Substitutions in a nanobody designed against a VOC family protein

The target is a VOC family protein from Gammaproteobacteria.

Target sequence: MKAGIHYAFHHFGIPLQDGTPEGSFSEKAGMYTADNPGKFRVQWHRFTHDSPLHPLLKTVPHVAFKVNSLSAAIEGEEIILGPYEPIDGYRVAVINDAGVPIELIENDIVR

Starting nanobody, numbered sequentially along the chain: QVQLQESGGGLVQAGGSLRLSCAASGTIFTLDEMGWYRQAPGKEREFVATIDNDRFTDYADSVKGRFTISRDNAKNTVYLQMNSLKPEDTAVYYCAVINLWSSLGASLTIYWGQGTQVTVSS

Predicted starting complex, target first:
């Protein structure tokens, strides 16, 4: 764990292979996302056959963390998605940590 | 898609309390962050508090210990309990929702309310 970087658990993302796509659709990612309406922090993802996402994201559950600095958190890591900034002040990347996709989120919109 | 309506603002003496409410209509996900921001005359809009559910809350240092954010997911409503109010808390308070339904795909949208005035007299 890098010094000075804070990691706070955010959610799990679970890829599903079967069933009807539900929730919101990201055309860029070829991905549907459904939220868990219950108490557990889980998102469910289904993918179009032509989704450009890295295979790990489509087959392995990912764990997401909020971080105090995305640039520091991704330094030296194997990046499999991003970094990108969908809106000013919100930055996202996904790294491969020994076969586990780790989503890293820096949200400066709040600050 | 998401519309926000604040209420509960008003005029209050220093040391007093107010409770702001913000009712959201439309699709709100449990992982969506809801929050409060404020803007005093002649100043930039500043962060006050956020909540993604009852577990993940954050506060500006200037309000920590005096303000409490809470959320009623059944009503899609976020609250801000403001205690020990100071003249420096005078501002228009805005409710916000950050829609996080597709974080991997980065389909994010921020929805803002119209604001509610809070005035704290000395």
């Amino acid at each position: 764990m890098k010094a000075g970087i804070h990691y706070a658990f955010h959610h799990f993302g679970i890829p599903l292979q079967d069933g009807t796509p539900e929730g919101s659709f990201s055309e860029k990612a070829g991905m549907y996302t459904a939220d868990n309406p219950g108490k557990f922090r889980v998102q469910w993802h289904r993918f179009t056959h032509d989704s450009p996402l890295h295979p790990l994201l489509k087959t392995v559950p990912h764990v997401a963390f909020k971080v105090n600095s995305l640039s520091a958190a991704i330094e030296g890591e194997e990046i499999i998605l991003g970094p990108y900034e969908p809106i000013d002040g919100y930055r996202v990347a996904v790294i491969n940590d020994a076969g586990v996709p780790i989503e890293l989120i820096e949200n400066d919109i709040v600050r | 898609q998401v519309q926000l309506q604040e209420s509960g603002g008003g005029l209050v003496q220093a040391g007093g309390s107010l409770r702001l409410s913000c009712a959201a209509s439309g699709t709100i996900f449990t992982l969506d962050e809801m929050g409060w921001y404020r803007q005093a005359p002649g100043k930039e809009r500043e962060f006050v508090a956020t909540i993604d559910n009852d577990r993940f809350t954050d506060y500006a240092d200037s309000v920590k210990g005096r303000f409490t954010i809470s959320r009623d997911n059944a009503k899609n409503t976020v609250y801000l309990q403001m205690n020990s109010l100071k003249p420096e808390d005078t501002a228009v308070y805005y409710c916000a929702v950050i829609n996080l339904w597709s974080s991997l795909g980065a389909s994010l949208t921020i929805y803002w309310g119209q604001g509610t005035q809070v005035t704290v007299s000395s």

All structures and binding effects are predictions from computer-built interfaces, not measurements.

Step 1, F56L/L104R/I110S, gives a predicted loss against the starting design. Neither nanobody settles into a reliable pose, so contacts cannot explain the effect of these CDR2 and CDR3 substitutions. The starting design is kept.

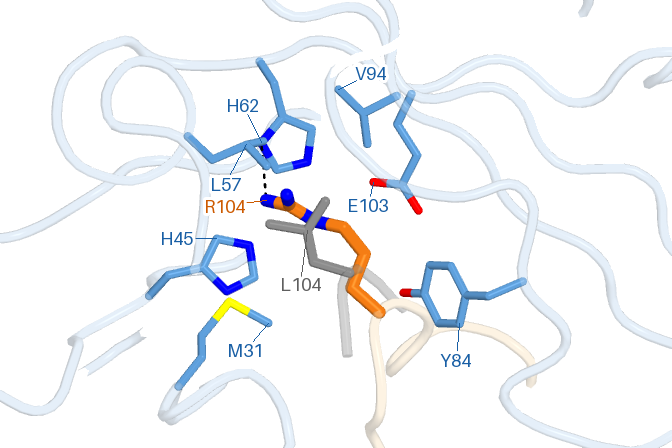
L104R near target M31, H62 and E103, with the old side chain gray, the new one orange and target residues blue. In every panel, a dashed line is a polar contact in that particular model; the text counts only contacts that most of the models share.

Step 2, F29R/W101I/L104I, is predicted to stabilize the complex and becomes the best design so far. A defined pose emerges, in which R29 of CDR1 forms a salt bridge with target D35. In CDR3, I101 only grazes target S24, T33 and Q43, while I104 packs against target M31, L53, H62, V94 and E103. Charge pairing and a good fit in this partly nonpolar pocket may both help, but their effects cannot be separated.

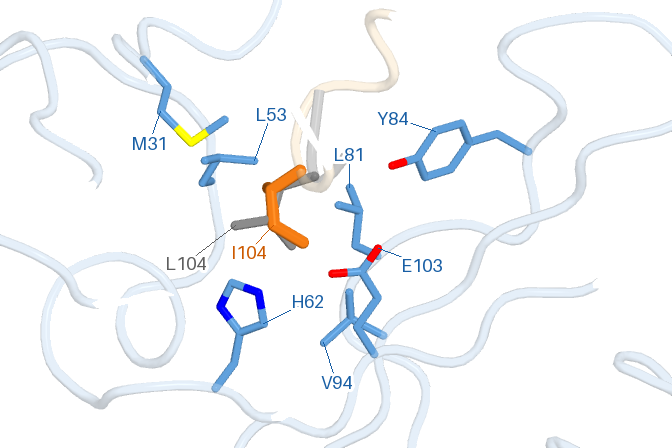
L104I among target M31, L53, H62, V94 and E103.

In step 3, L31E alone brings a predicted loss. L31 of CDR1 lies against target H11, R41 and Q43, and the glutamate variant has no dependable pose. Despite the nearby arginine, this site appears to suit nonpolar packing better than a negative charge.

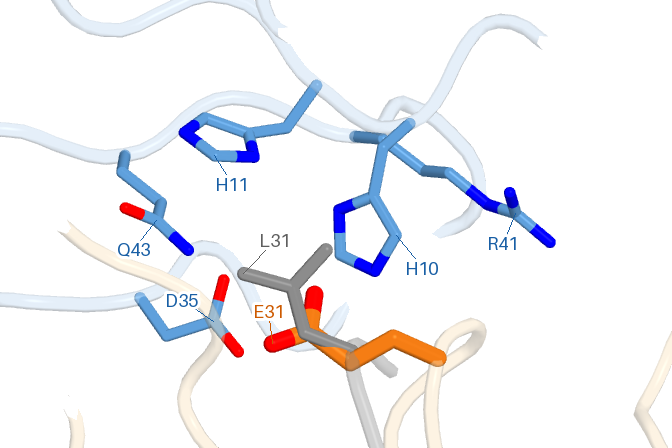
L31E beside target H11, R41 and Q43.

Step 4, R29Q/S102Y, leaves predicted stability about the same and is not adopted. The pose shifts, and Q29 rests on target D35 and P37 without the salt bridge. S102 of CDR3 hydrogen-bonds to target T33, whereas Y102 packs on target H10, Y90 and I105 and hydrogen-bonds with target Q43 and N107. The new contacts may simply offset those given up.

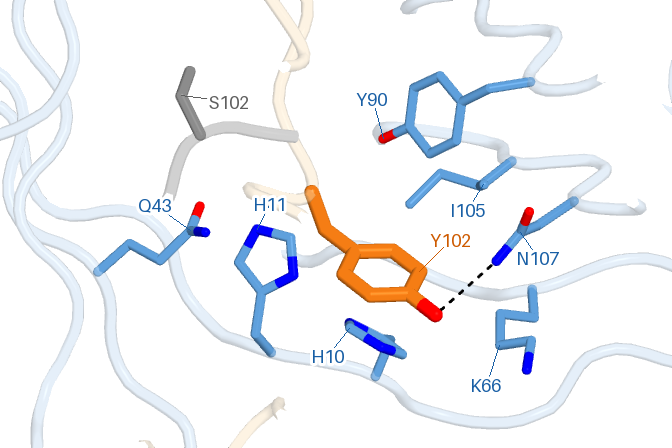
S102Y near target H10, Q43, Y90, I105 and N107, with the old binder laid onto the new pose.

E33T/S102R/L108W, step 5, is predicted to destabilize the complex greatly, and no clear pose remains. The substitutions remove the charge that pairs E33 of CDR1 with target K66, the hydroxyl that S102 offers target T33, and the CDR3 leucine lying on target I87 and Y90. Any of these changes could be responsible.

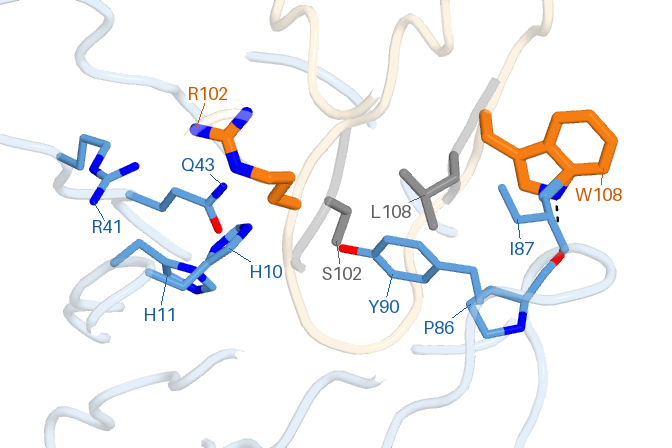
S102R/L108W with target H10, Q43, I87 and Y90.

Step 6, R29Q/G105N/I110V, produces a large predicted loss, with the binding geometry unresolved. In the parent's CDR3, the G105 backbone hydrogen-bonds to target S26 and I110 contacts target I109. Because R29Q is tolerated alongside S102Y, suspicion falls more on adding a side chain at 105 or shortening the one at 110.

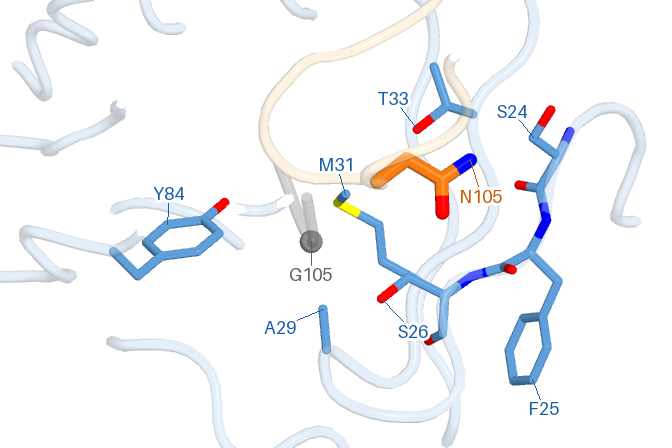
G105N beside target S24, S26 and M31.

A predicted loss follows N53D/F56Y/S103Q in step 7, and the pose becomes uncertain. In the parent's CDR2, N53 only brushes target R41 and F56 has no lasting contact. S103 of CDR3 hydrogen-bonds to target E103, a geometry the longer glutamine may not reproduce, although that substitution is not isolated.

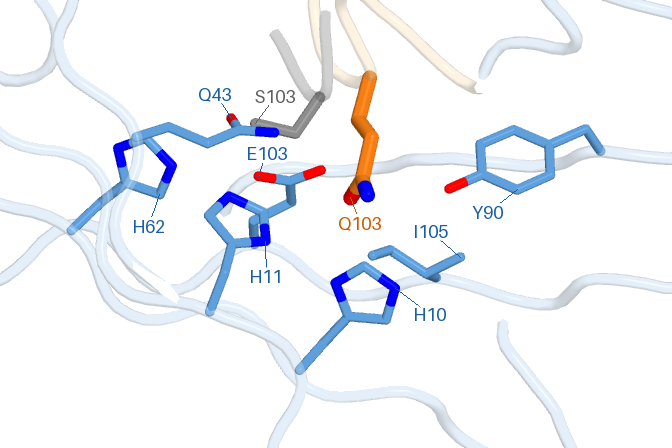
S103Q near target Y90, E103 and I105.

Step 8, L31Y/S102K/S103T, is predicted to destabilize the complex severely. It enlarges the leucine facing target H11, R41 and Q43 and replaces the serines bonded to target T33 and E103. Crowding is plausible, but without a trustworthy pose the cause stays open.

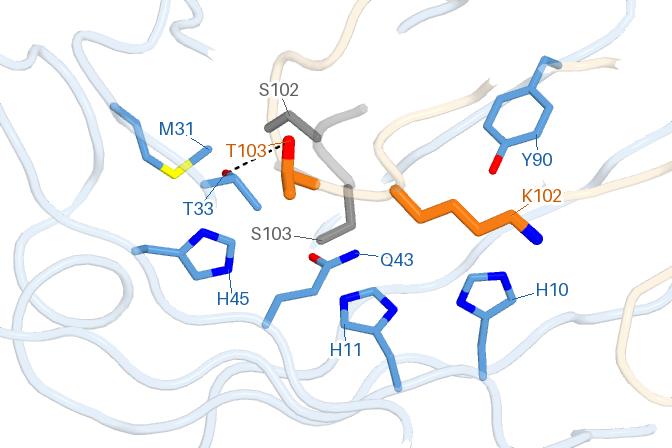
S102K/S103T with target T33, Q43, H45 and Y90.

In step 9, L31G/I101R/A106E yields a predicted loss and no settled pose. Glycine removes the side-chain packing at 31, arginine puts a charge at the lightly engaged position 101, and glutamate replaces a CDR3 alanine resting on target Y84 and P86. That largely nonpolar surface may be a poor partner for an acid.

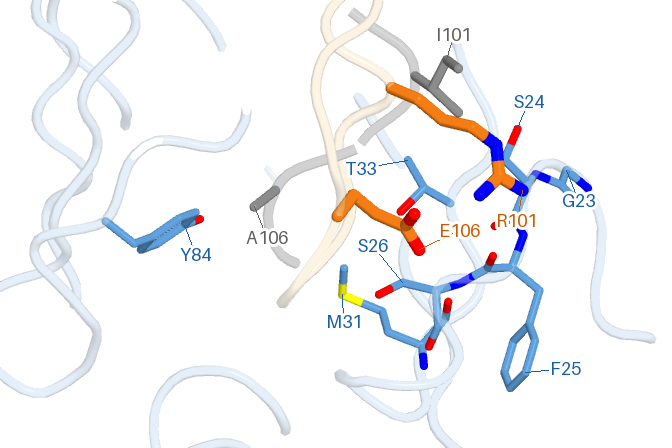
I101R/A106E near target S24, T33 and Y84, with the variant laid onto the earlier design's pose.

R29N/I101N/S103Y, step 10, is predicted to destabilize the complex. It gives up the charge facing target D35, makes position 101 polar and puts a ring in place of the serine bonded to target E103. The variant cannot be placed reliably, so the individual effects are unknown.

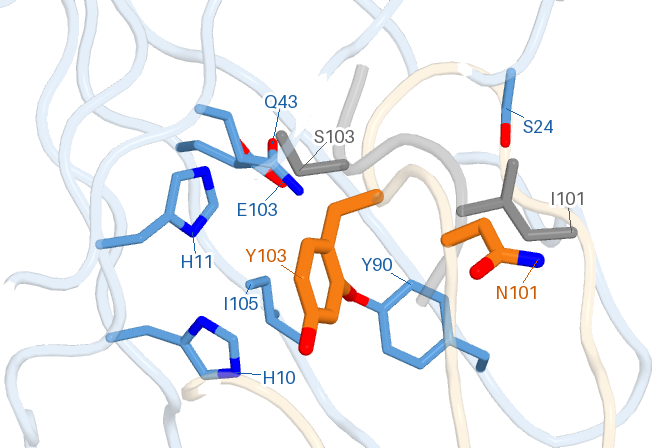
I101N/S103Y near target S24, Q43, Y90 and E103.

Step 11, L108I, gives a large predicted gain and is carried forward. Leucine packs on target I87 and Y90, and isoleucine keeps those partners while adding target P86. Branching closer to the backbone probably fits this hydrophobic patch better. Elsewhere, binder L31 gains target H10, framework Y37 gains target V110, and I104 trades target L53 for H45, although binder D54 loses its salt bridge with target R41.

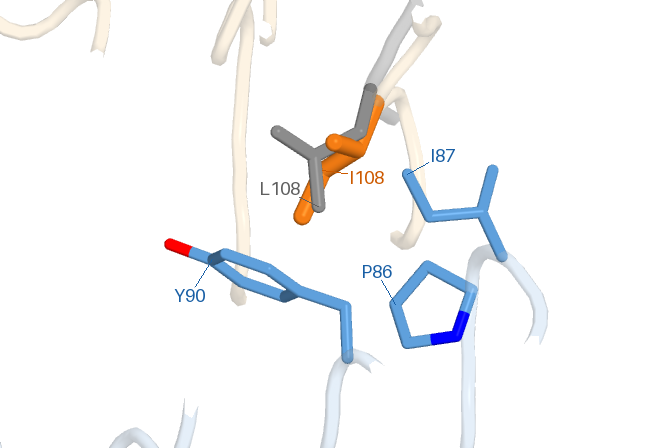
L108I against target P86, I87 and Y90.

In step 12, S103I results in a predicted loss. Isoleucine retains the backbone hydrogen bond to target Y84 and the packing on target V92, and adds target Y90 and I105. However, it cannot hydrogen-bond to target E103, and the neighboring binder I104 loses target H45 and L81. A small hydroxyl side chain seems to be worth more here than extra hydrophobic surface.

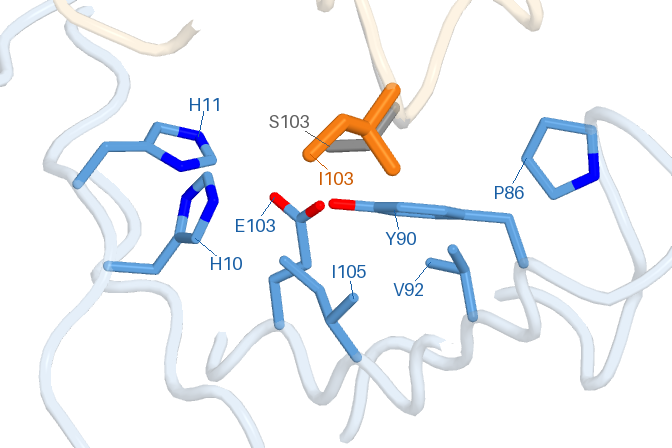
S103I among target Y90, V92, E103 and I105.

Step 13, R29Y/I101W/I108V, is predicted to destabilize the complex markedly. Y29 lies along target D35, N36 and P37 without a salt bridge. W101 contacts target S24 but lacks the backbone hydrogen bond that I101 makes to target Q43. The smaller V108 touches target I87 and I109 but leaves P86 and Y90. Binder E33 also loses target K66 and N107, so the cost may be spread across the interface.

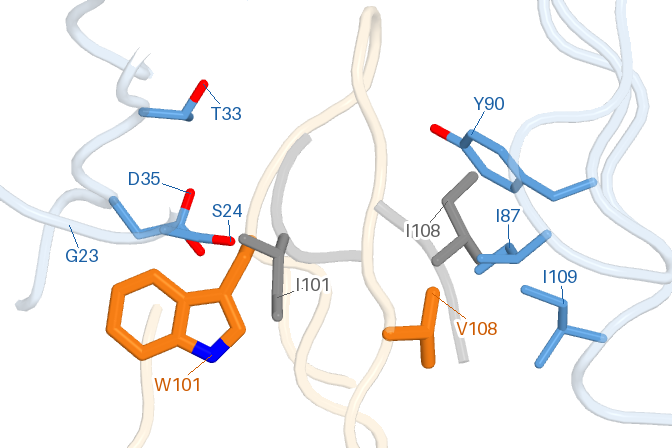
I101W/I108V with target S24, I87, Y90 and I109.

With L31T/D52G/I104Y, step 14 shows a predicted loss. T31 hydrogen-bonds to target Q43 but leaves H10, and G52 forfeits the salt bridge between D52 of CDR2 and target R41. Y104 reaches target L53, L57 and V94 and hydrogen-bonds to the target's H62 and L57 backbone, while leaving H45. The pose shifts, and the tyrosine's new contacts apparently do not make up for the changes as a whole.

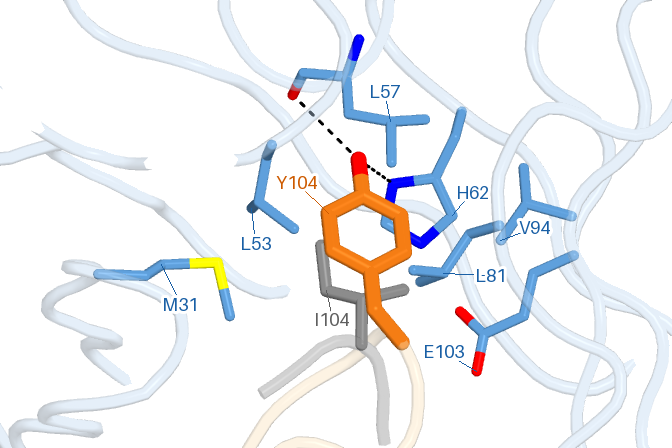
I104Y among target M31, L53, L57, H62 and V94.

Step 15, D52E/I104R/G105N, incurs a large predicted loss, leaving no credible pose. It lengthens the acid paired with target R41, introduces a charge into the pocket around target M31 and L81, and replaces the glycine bonded to target S26. Both I104R and G105N also appear in earlier losses, though neither is tested alone.

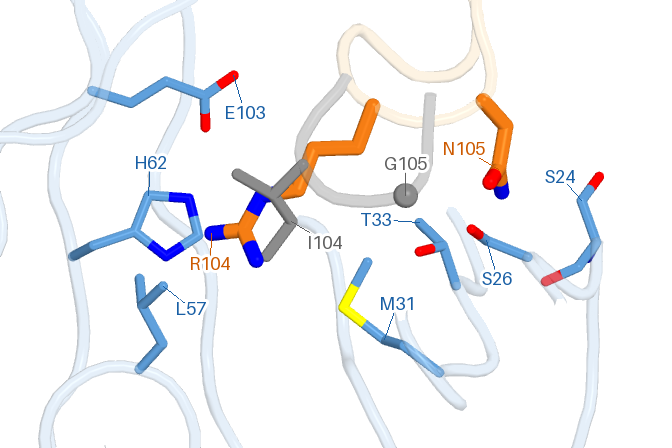
I104R/G105N near target S26, M31, H62 and E103.

F56W/I101P/G105P, step 16, is predicted to destabilize the complex strongly. In a shifted pose, W56 packs on target H6, A8, K66, V67 and N68, where F56 has no steady partner. P101 loses the backbone hydrogen bond to target Q43, and P105 exchanges the one to target S26 for packing on target I87 and Y90. Proline restricts the backbone and lacks an amide hydrogen, which may explain the disruption of CDR3.

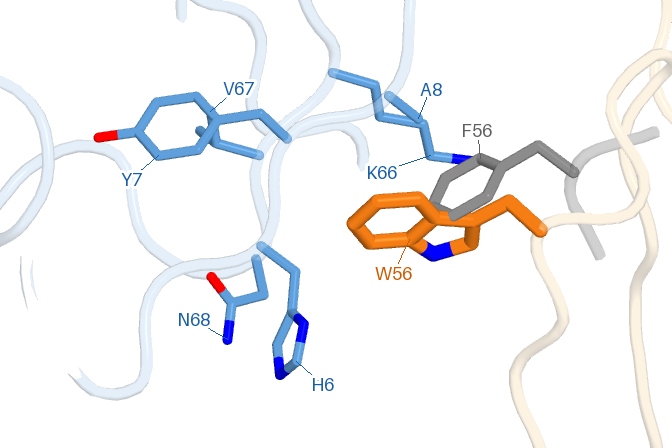
F56W beside target H6, A8, K66, V67 and N68.

In step 17, T30I/F56W delivers a predicted gain and becomes the best design so far. In CDR1, isoleucine gives up threonine's hydrogen bond to the backbone of target G38, keeps the backbone bond to target R41, and packs along target K39, F40 and R41. W56 only skims target A8 and K66, and framework R45 gains target V110. The contacts point toward I30, but neither substitution is isolated.

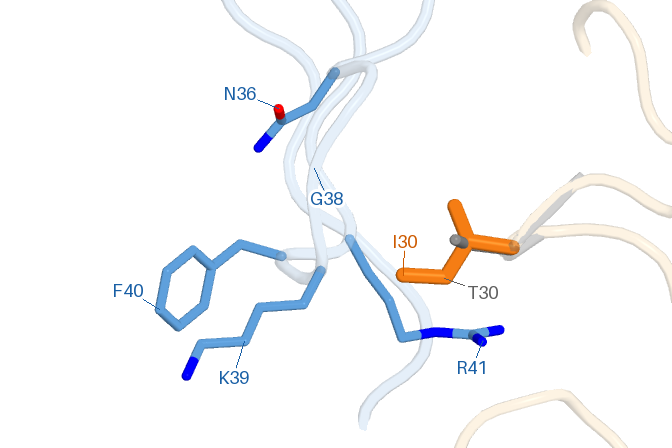
T30I next to target G38, K39, F40 and R41.

Step 18, S103I/A106G, causes a large predicted loss. I103 packs on target V92 and I105 but lacks serine's hydrogen bonds to target E103 and Y84. Without alanine's methyl group, G106 only grazes target P86 and I87, and framework F47 loses its backbone bond to target V110. S103I is already unfavorable alone, and a more flexible loop may add to the cost.

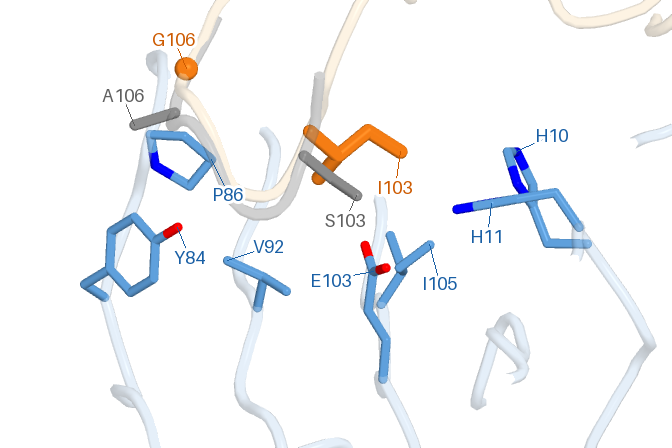
S103I/A106G near target Y84, P86, V92 and E103.

The best design overall comes from step 17. It carries F29R/T30I/F56W/W101I/L104I/L108I and shows a large predicted gain over the start, with a well-defined modelled interface.

Final sequence: QVQLQESGGGLVQAGGSLRLSCAASGTIRILDEMGWYRQAPGKEREFVATIDNDRWTDYADSVKGRFTISRDNAKNTVYLQMNSLKPEDTAVYYCAVINLISSIGASITIYWGQGTQVTVSS

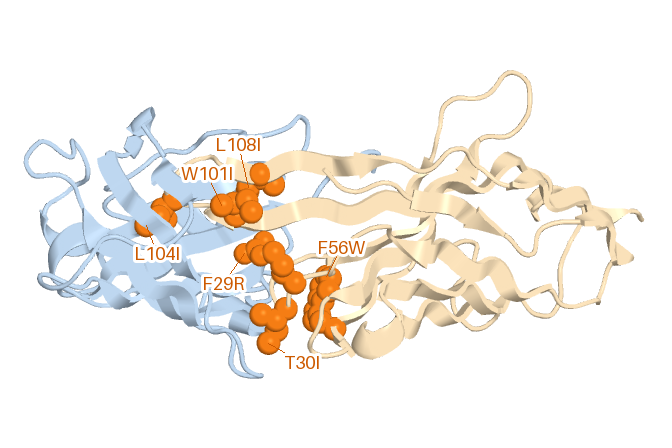
The final complex, with the target pale blue, the binder pale orange and side chains that differ from the start as orange spheres.

Against this target, the predictions favor a CDR3 that combines branched hydrophobic side chains with small residues. Binder I104 occupies the pocket of target M31, H45, H62, L81 and E103, while I108 covers target P86, I87 and Y90 and is the best-supported single improvement. S103 supplies a hydroxyl for target E103, and A106 a methyl for target P86. The backbones of I101 and G105 hydrogen-bond to target Q43 and S26. S102 bonds to target T33, although tyrosine is tolerated there together with R29Q.

Outside CDR3, the favored design places nonpolar I30 and L31 around target R41 and holds the target's C-terminal tail with framework Y37, R45 and F47. Its charges are complementary: binder R29 pairs with target D35, E33 with target K66, D52 and D54 with target R41, and D58 with target R111.

The predictions most clearly disfavor glutamate at binder position 31 and isoleucine at 103. Replacing G105, A106 or D52, putting proline in CDR3, or placing a positive charge at 102 or 104 also accompanies predicted losses, but only in combination with other substitutions.